# Substitutions in a minibinder for a DNA methyltransferase

An isoleucine sits in a loop between a strand and a helix near the start of the target chain, offering a hydrophobic side chain between two polar neighbours. The target is an adenine-specific, site-specific DNA methyltransferase, and the binder is a helical miniprotein of 86 residues.

Target sequence: MQKIINIDWNIGIKSVAEGSVDLVLTDPPYGINYRSNKRGKRHKKMQNDNNLDWLDKWVIELKRVCKNEAHLYVFCSWHNVEVFKFFLGKEFRIKNILIWEKENHGTGDLKGDYAPKYEMIIFCSNGSKKLNGKRDCNILKSAKTKNNNHPTEKPVDLISYLIEKSTDPGDLVLDTFGGSCSTAIASKQTGRNCIVFEIEVDYCNNGRKNLAGASKRLF

Starting binder: MTEAERKIKRARELAAEILRLVEAGEKKTPNDKQLLKIIKLFVELSDTLQQVFEDPGAIRMLPIVEYFRKRIYRLYAAVEAKKAAQ

Predicted complex (target, then binder):
Amino acid sequence: MQKIINIDWNIGIKSVAEGSVDLVLTDPPYGINYRSNKRGKRHKKMQNDNNLDWLDKWVIELKRVCKNEAHLYVFCSWHNVEVFKFFLGKEFRIKNILIWEKENHGTGDLKGDYAPKYEMIIFCSNGSKKLNGKRDCNILKSAKTKNNNHPTEKPVDLISYLIEKSTDPGDLVLDTFGGSCSTAIASKQTGRNCIVFEIEVDYCNNGRKNLAGASKRLF
Amino acid sequence: MTEAERKIKRARELAAEILRLVEAGEKKTPNDKQLLKIIKLFVELSDTLQQVFEDPGAIRMLPIVEYFRKRIYRLYAAVEAKKAAQ
Repeated sequence: MQKIINIDWNIGIKSVAEGSVDLVLTDPPYGINYRSNKRGKRHKKMQNDNNLDWLDKWVIELKRVCKNEAHLYVFCSWHNVEVFKFFLGKEFRIKNILIWEKENHGTGDLKGDYAPKYEMIIFCSNGSKKLNGKRDCNILKSAKTKNNNHPTEKPVDLISYLIEKSTDPGDLVLDTFGGSCSTAIASKQTGRNCIVFEIEVDYCNNGRKNLAGASKRLF
Repeated sequence: MTEAERKIKRARELAAEILRLVEAGEKKTPNDKQLLKIIKLFVELSDTLQQVFEDPGAIRMLPIVEYFRKRIYRLYAAVEAKKAAQ
């Protein structure tokens, strides 16, 4: 069962039972939303810009809902990794930073900087939970796949890989910042339960449509 | 009764209960337990409608869900303000 709930994570997470979550997998929009200023998009900026008070509350709530043996994957960038490491490290063990090498590089400053081509994923544990399958390196490369025209979304294949490394079928995955809701889609494809919170109604509606069309291969 | 009809009936029941609790909370600020009940009912409503998202009855309820969300935000803010005063 994959639930996409259009509500602020801070309110919605209260409905999540203590000690129930096997995996947190989320992409907080903190650093990314700064860049959308070019078009006057205030909606997302007001939600997360320059306010760090929510981080303490967020980590405390993640700790409350996580099982004693749980994993976390938190997407971030070099701009904000130290902030997320600091707050997550108060409650969880920071195990690694995974590098996701994208298939294509971004634009950035064409003359004054290198073209960006990766994102970071902070890997945390609660307890001593093991990874599934063979031991892989902490640099995750995009494979060539079918054409997808969603350049800002995390690929479902990447999310499915992380889910399968950290959970078993029937386990519960939590995503507090759903965005395109790729975590729900990947959870359905891999036979996991999922709760997604997303404040933007348009993202929730699009995510629900994509979730309904997703394959149930593993059930 | 079909499964979809059963779920729409449940969604209407959840909406009626949410409305009653939200109206009560707007008259007298809820305590944490009361607010948690409202949030849990809202999450269940959202999930129930998602399971039958193609049904015309579910589509017609989407504006009501948005209206509840806005009122729940205000109740949450009121509860947090009351805690800060203590």

All structures and binding effects here are computed, and only experiments could confirm them. Each round makes substitutions in the template, meaning the best binder design so far.

## Round 1: Val43Leu

Q: Val43, on the binder's second helix, rests against target Ile5. What does leucine do here?

A: It is predicted to be strongly deleterious, and the template stays. The variant has no reliable binding pose, perhaps because leucine, though also hydrophobic, is too long for the space.

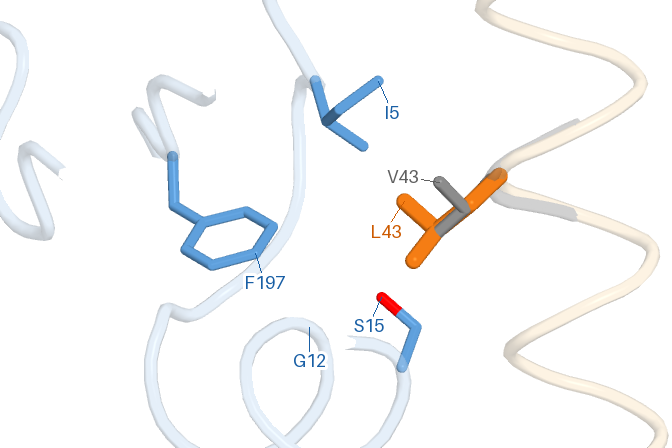
Val43Leu is overlaid on the template's pose, with the old side chain gray, the new one orange, and target Ile5, Gly12, Ser15 and Phe197 blue. Only one of the repeated predictions is pictured each time, with dashes for its possible hydrogen bonds; some don't hold up in repeat predictions, and the text doesn't count them.

## Round 2: Arg69Tyr

Q: On the binder's third helix, Arg69 contacts target Asn6. How does tyrosine compare?

A: The substitution is predicted to be deleterious and is dropped. The binder's placement becomes uncertain. A rigid ring may suit this polar neighbour less well than flexible arginine does.

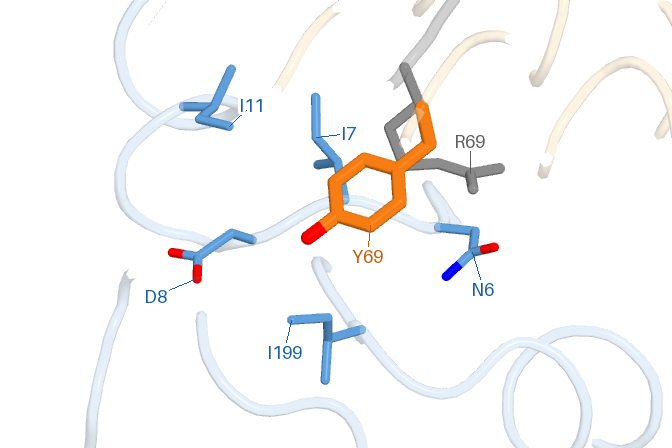
Arg69Tyr is shown with target Asn6, Ile7, Asp8, Ile11 and Ile199.

## Round 3: Leu36Lys/Phe42Val

Q: In binder helix 2, Leu36 touches target Lys14 and Phe42 meets target Ile7. What follows from lysine and valine in their places?

A: Together they are predicted to be strongly deleterious, with no dependable pose, and neither is kept. Lysine could repel target Lys14 and valine could fall short of target Ile7, but the effects cannot be separated.

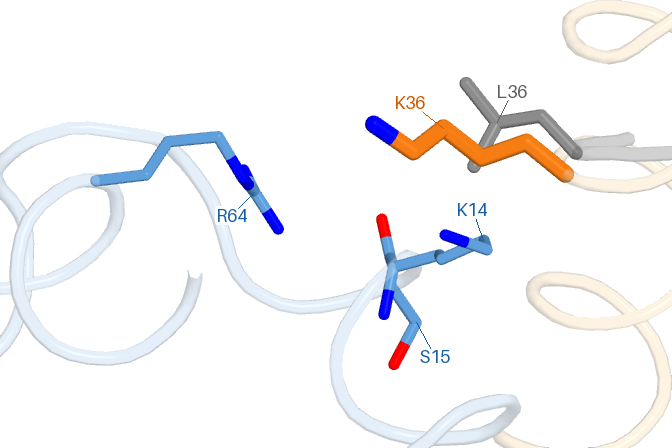
Leu36Lys is laid onto the template's pose near target Lys14, Ser15 and Arg64.

## Round 4: Phe42Ile

Q: What if only binder Phe42 changes, putting isoleucine where the ring lies against target Ile7?

A: A strongly deleterious effect is predicted, so phenylalanine remains. No convincing complex emerges. Hydrophobicity alone seems insufficient, and the ring's reach or flat face probably matters.

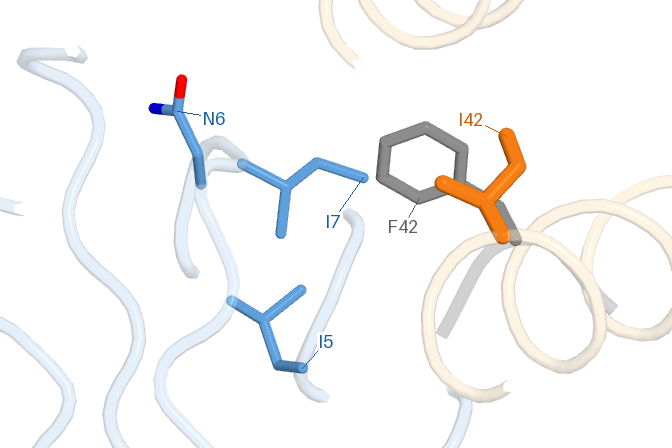
Phe42Ile is superimposed on the template's pose beside target Ile5, Asn6 and Ile7.

## Round 5: Ile39Gln/Arg69Ser

Q: Binder Ile39, in helix 2, nestles against target Ile11 and Lys14, while binder Arg69 meets target Asn6. How do glutamine and serine fare?

A: The pair is predicted to be strongly deleterious and is discarded. With the pose uncertain, either could be responsible: glutamine brings a polar amide to a hydrophobic contact, and serine lacks arginine's reach.

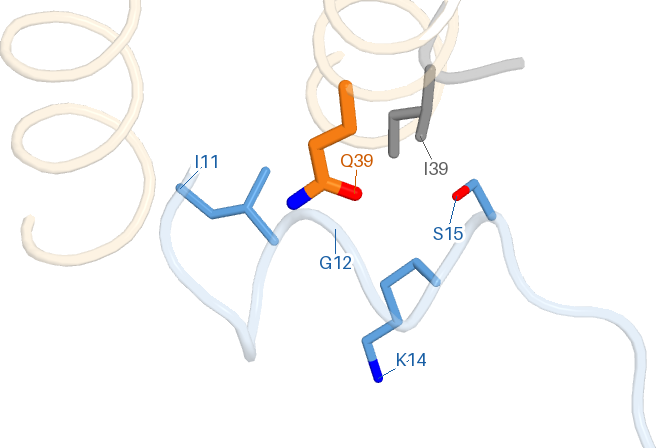
Ile39Gln appears with target Ile11, Gly12, Lys14 and Ser15.

## Round 6: Val43Leu/Tyr76Met

Q: Binder Val43 contacts target Ile5, and Tyr76 in binder helix 3 covers target Asn10, Ile11 and Lys14. What do leucine and methionine do together?

A: They are predicted to be deleterious, and the template is unchanged. The setback is smaller than with Val43Leu alone, so methionine may compensate in part, but there is no trustworthy pose to show how.

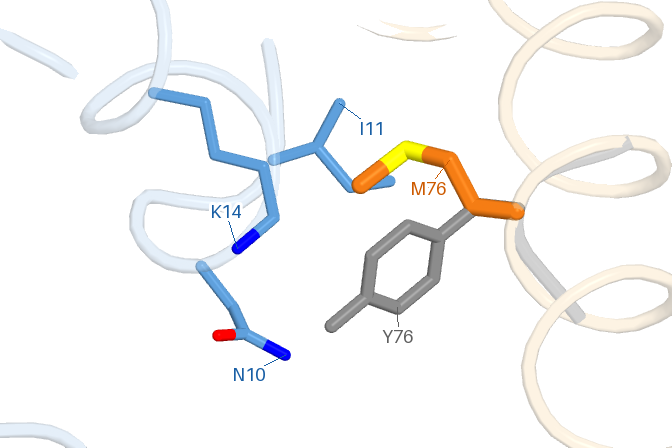
Tyr76Met is overlaid on the template's pose by target Asn10, Ile11 and Lys14.

## Round 7: Phe42Ala/Val43Ala

Q: Binder Phe42 and Val43 lie against target Ile7 and Ile5, respectively. What happens when both become alanine?

A: The prediction is strongly deleterious, and both original residues stay. The binder finds no well-defined position, plausibly because two methyl groups cover too little of the target's isoleucines.

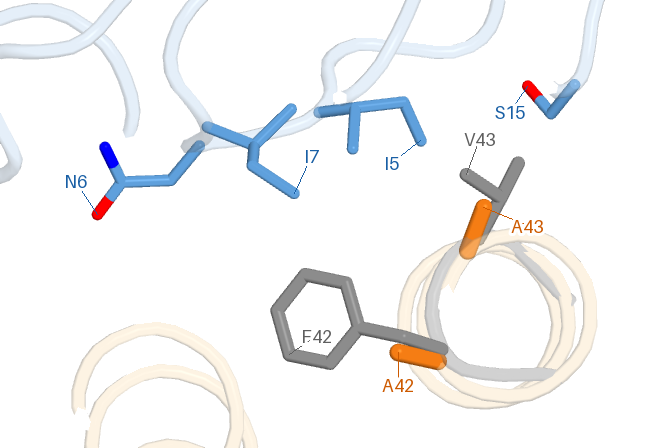
Phe42Ala/Val43Ala is laid onto the template's pose with target Ile5, Asn6, Ile7 and Ser15.

## Round 8: Asp47His

Q: Asp47 in binder helix 2 sits against target Lys3. How does histidine perform there?

A: Histidine is predicted to be strongly deleterious and is not adopted. Its contacts cannot be assigned reliably. Losing a negative charge beside the lysine, or adding a bulky ring, may be the cause.

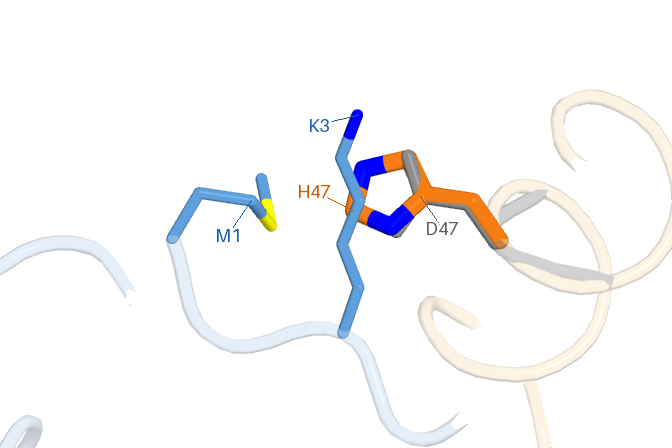
Asp47His is superimposed on the template's pose near target Met1 and Lys3.

## Round 9: Ile39Phe

Q: What does phenylalanine do in place of binder Ile39, next to target Ile11 and Lys14?

A: It is predicted to be strongly deleterious, so isoleucine stays. The modelled complex is unreliable, which suggests that the ring is too large or awkwardly shaped for this spot.

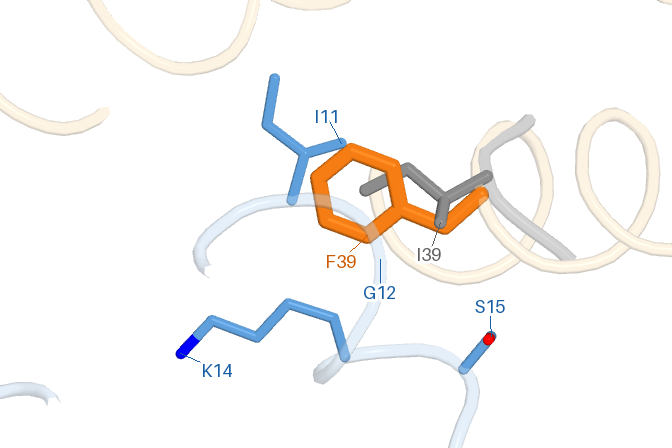
Ile39Phe is shown among target Ile11, Gly12, Lys14 and Ser15.

## Round 10: Glu66Asp

Q: Glu66 in binder helix 3 has no consistent contact with the target. What comes of shortening it to aspartate?

A: This is predicted to be beneficial, and Asp66 enters the template. Aspartate makes no lasting contact either, and binder Tyr76 loses touch with target Lys14. The contacts do not explain the gain.

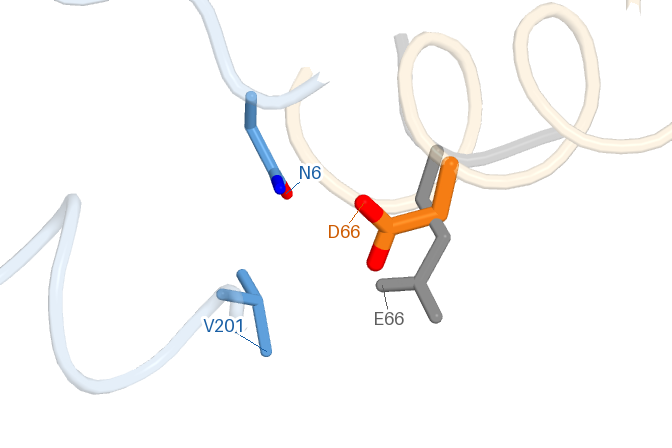
Glu66Asp appears with target Asn6 and Val201.

## Round 11: Phe53Gln/Tyr76His

Q: Phe53, in a binder loop, leans on target Arg208, Lys209 and Ala212, while binder Tyr76 now touches target Ile11. How do glutamine and histidine compare?

A: The pair is predicted to be strongly beneficial, and both are carried forward. Gln53 lies along target Arg208 and hydrogen bonds to its backbone, while His76 keeps the contact with target Ile11. The new bond may anchor the loop, though either substitution could account for the gain.

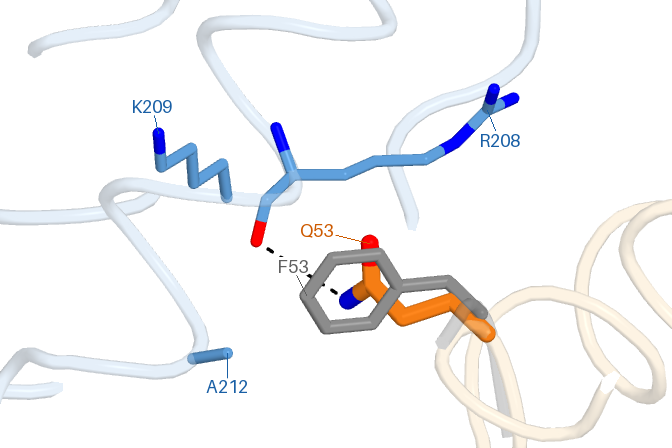
Phe53Gln is shown beside target Arg208, Lys209 and Ala212.

## Round 12: Asp47Glu/Arg69Ala

Q: Binder Asp47 touches target Lys3, and binder Arg69 now hydrogen bonds to target Asn6 and contacts target Ile7. What do glutamate and alanine bring?

A: The combination is predicted to be deleterious and is set aside. Glu47 forms a salt bridge with target Lys3, but Ala69 only grazes target Asn6, and contacts shift elsewhere. Losing arginine's interactions may outweigh the new bridge.

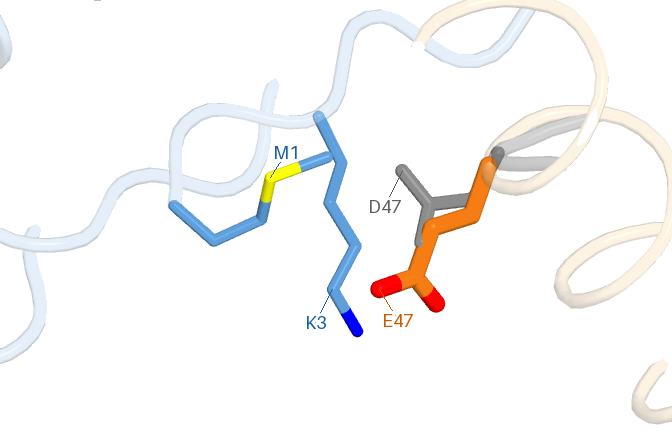
Asp47Glu is drawn with target Met1 and Lys3.

## Round 13: Thr29Gly

Q: Thr29 lies in a binder loop and makes no persistent target contact. What is the effect of glycine?

A: It is predicted to be roughly neutral, and the template keeps threonine. Gly29 does not engage the target either, which may explain the indifference. Elsewhere, binder Val43 gains contact with target Ser15, and binder Ser46 loses a hydrogen bond to target Arg208.

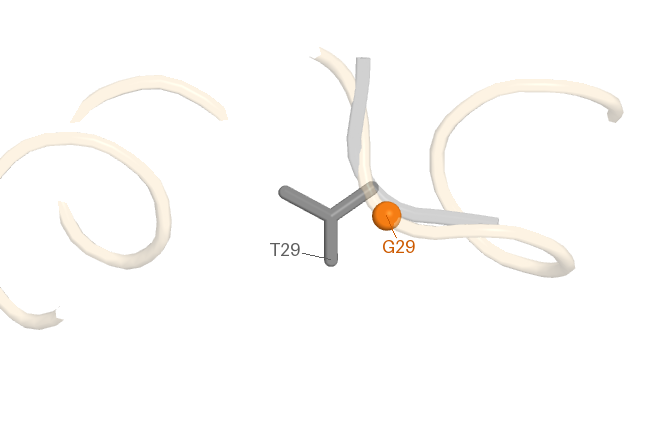
Thr29Gly is shown with no target residue close enough to draw.

## Round 14: Ile39Lys/Phe42Ile

Q: Binder Ile39 contacts target Ile11 and Lys14, and binder Phe42 contacts target Ile7. How do lysine and isoleucine fare?

A: They are predicted to be strongly deleterious, leaving the template as it is. No credible pose results. Phe42Ile was already costly alone, so lysine's share is unclear, although it could repel target Lys14.

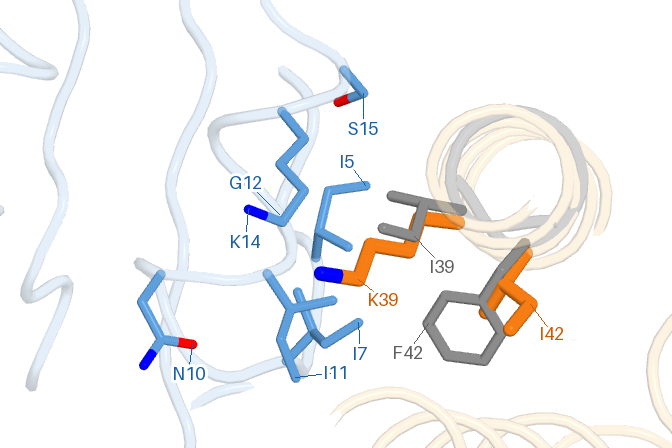
Ile39Lys/Phe42Ile is overlaid on the template's pose near target Ile5, Ile7, Ile11 and Lys14.

## Round 15: Lys40Asp/Phe42Tyr

Q: In binder helix 2, Lys40 touches target Ser15 and Phe42 rests on target Ile7. What happens with aspartate and tyrosine?

A: A beneficial effect is predicted, and both join the template. Asp40 scarcely reaches target Ser15. Tyr42 keeps a ring against target Ile7 and adds a hydrogen bond to the backbone of target Asn6, while binder Arg69 and Tyr73 lose contact with target Ile7 in this model. The added hydroxyl is a plausible cause, but the charge reversal may also contribute.

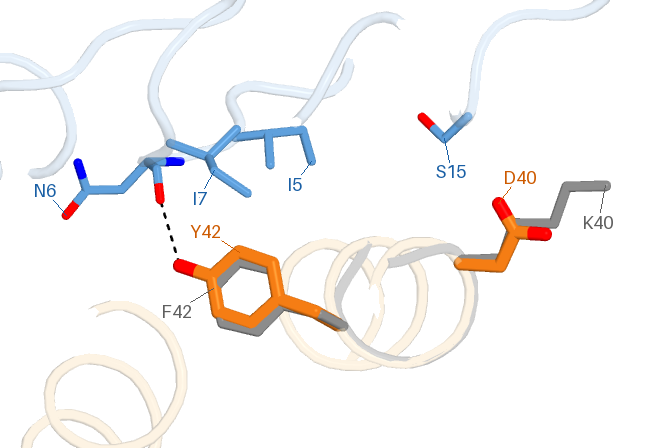
Lys40Asp/Phe42Tyr appears with target Ile5, Asn6, Ile7 and Ser15.

## Round 16: Tyr67Asn

Q: Tyr67 in binder helix 3 has no regular partner on the target. What does asparagine do here?

A: Asparagine is predicted to be strongly beneficial and is retained. It also lacks a regular partner, and binder Ser46 loses its hydrogen bond to target Arg208. Nothing in these contacts accounts for the improvement.

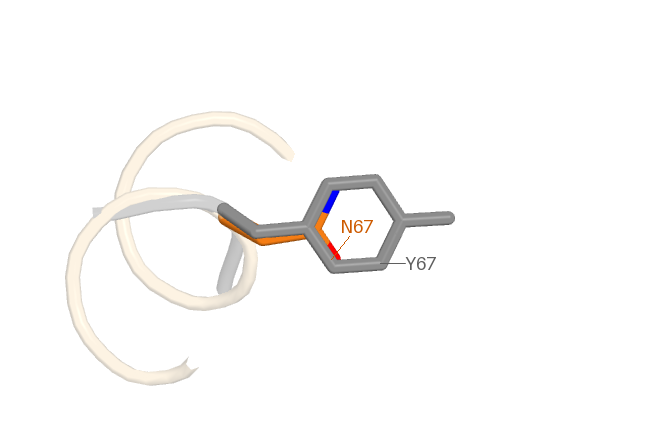
Tyr67Asn is shown without target residues, as none lies near enough.

## Round 17: Gln50Asp

Q: Gln50 in binder helix 2 hydrogen bonds to the backbone of target Gln2 and Ile4, and touches target Arg208. How does aspartate compare?

A: It is predicted to be deleterious, so glutamine stays. Asp50 forms a salt bridge with target Arg208, and binder Ser46 regains its hydrogen bond to that residue, but the bonds to the strand's backbone disappear. Those appear to be worth more than the charge pair.

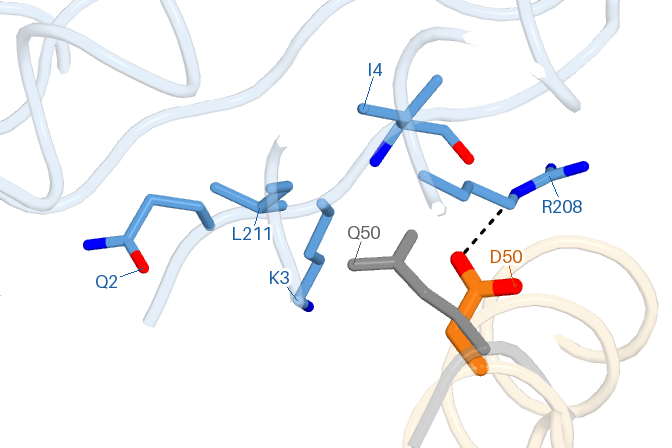
Gln50Asp is drawn with target Gln2, Lys3, Ile4, Arg208 and Leu211.

## The resulting design

The best design overall comes from round 16 and carries Lys40Asp/Phe42Tyr/Phe53Gln/Glu66Asp/Tyr67Asn/Tyr76His. It is predicted to be far better than the start, with a confidently modelled interface.

Final binder: MTEAERKIKRARELAAEILRLVEAGEKKTPNDKQLLKIIDLYVELSDTLQQVQEDPGAIRMLPIVDNFRKRIYRLHAAVEAKKAAQ

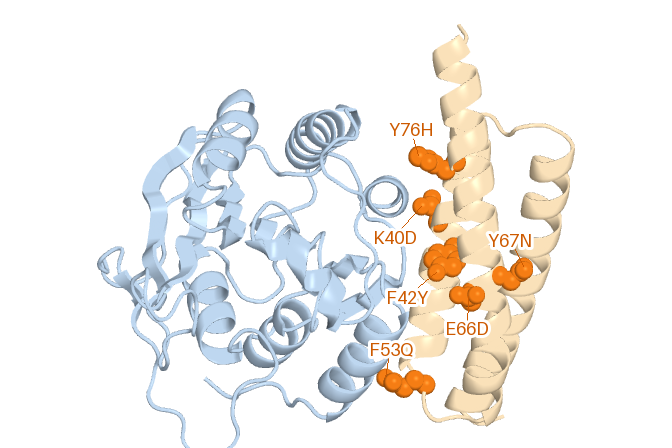
The whole final complex shows the target in pale blue and the binder in pale orange, with side chains that differ from the start as orange spheres.

## What this target wants from a binder

The predictions favor closely fitted packing over target Ile5, Ile7, Ile11 and Lys14. On the binder, that means compact, branched Ile39 and Val43 and an aromatic ring at 42, where tyrosine can also bond to the target backbone. Binder Leu36, Tyr73 and His76 complete this surface, though none is tested alone.

Around it, the favored design makes hydrogen bonds to the target's main chain: binder Gln50 to target Gln2 and Ile4, binder Gln53 to target Arg208, and binder Tyr73 to target Asp8. It also keeps binder Asp47 beside target Lys3 and the long binder Arg69 against target Asn6. Away from steady contact, the smaller Asp66 and Asn67 are preferred in the binder, for reasons that remain unclear.

The predictions disfavor phenylalanine at binder position 39, small or aliphatic residues at 42, leucine at 43, histidine at 47, aspartate at 50 and tyrosine at 69. They also caution against gaining a salt bridge at the cost of existing hydrogen bonds.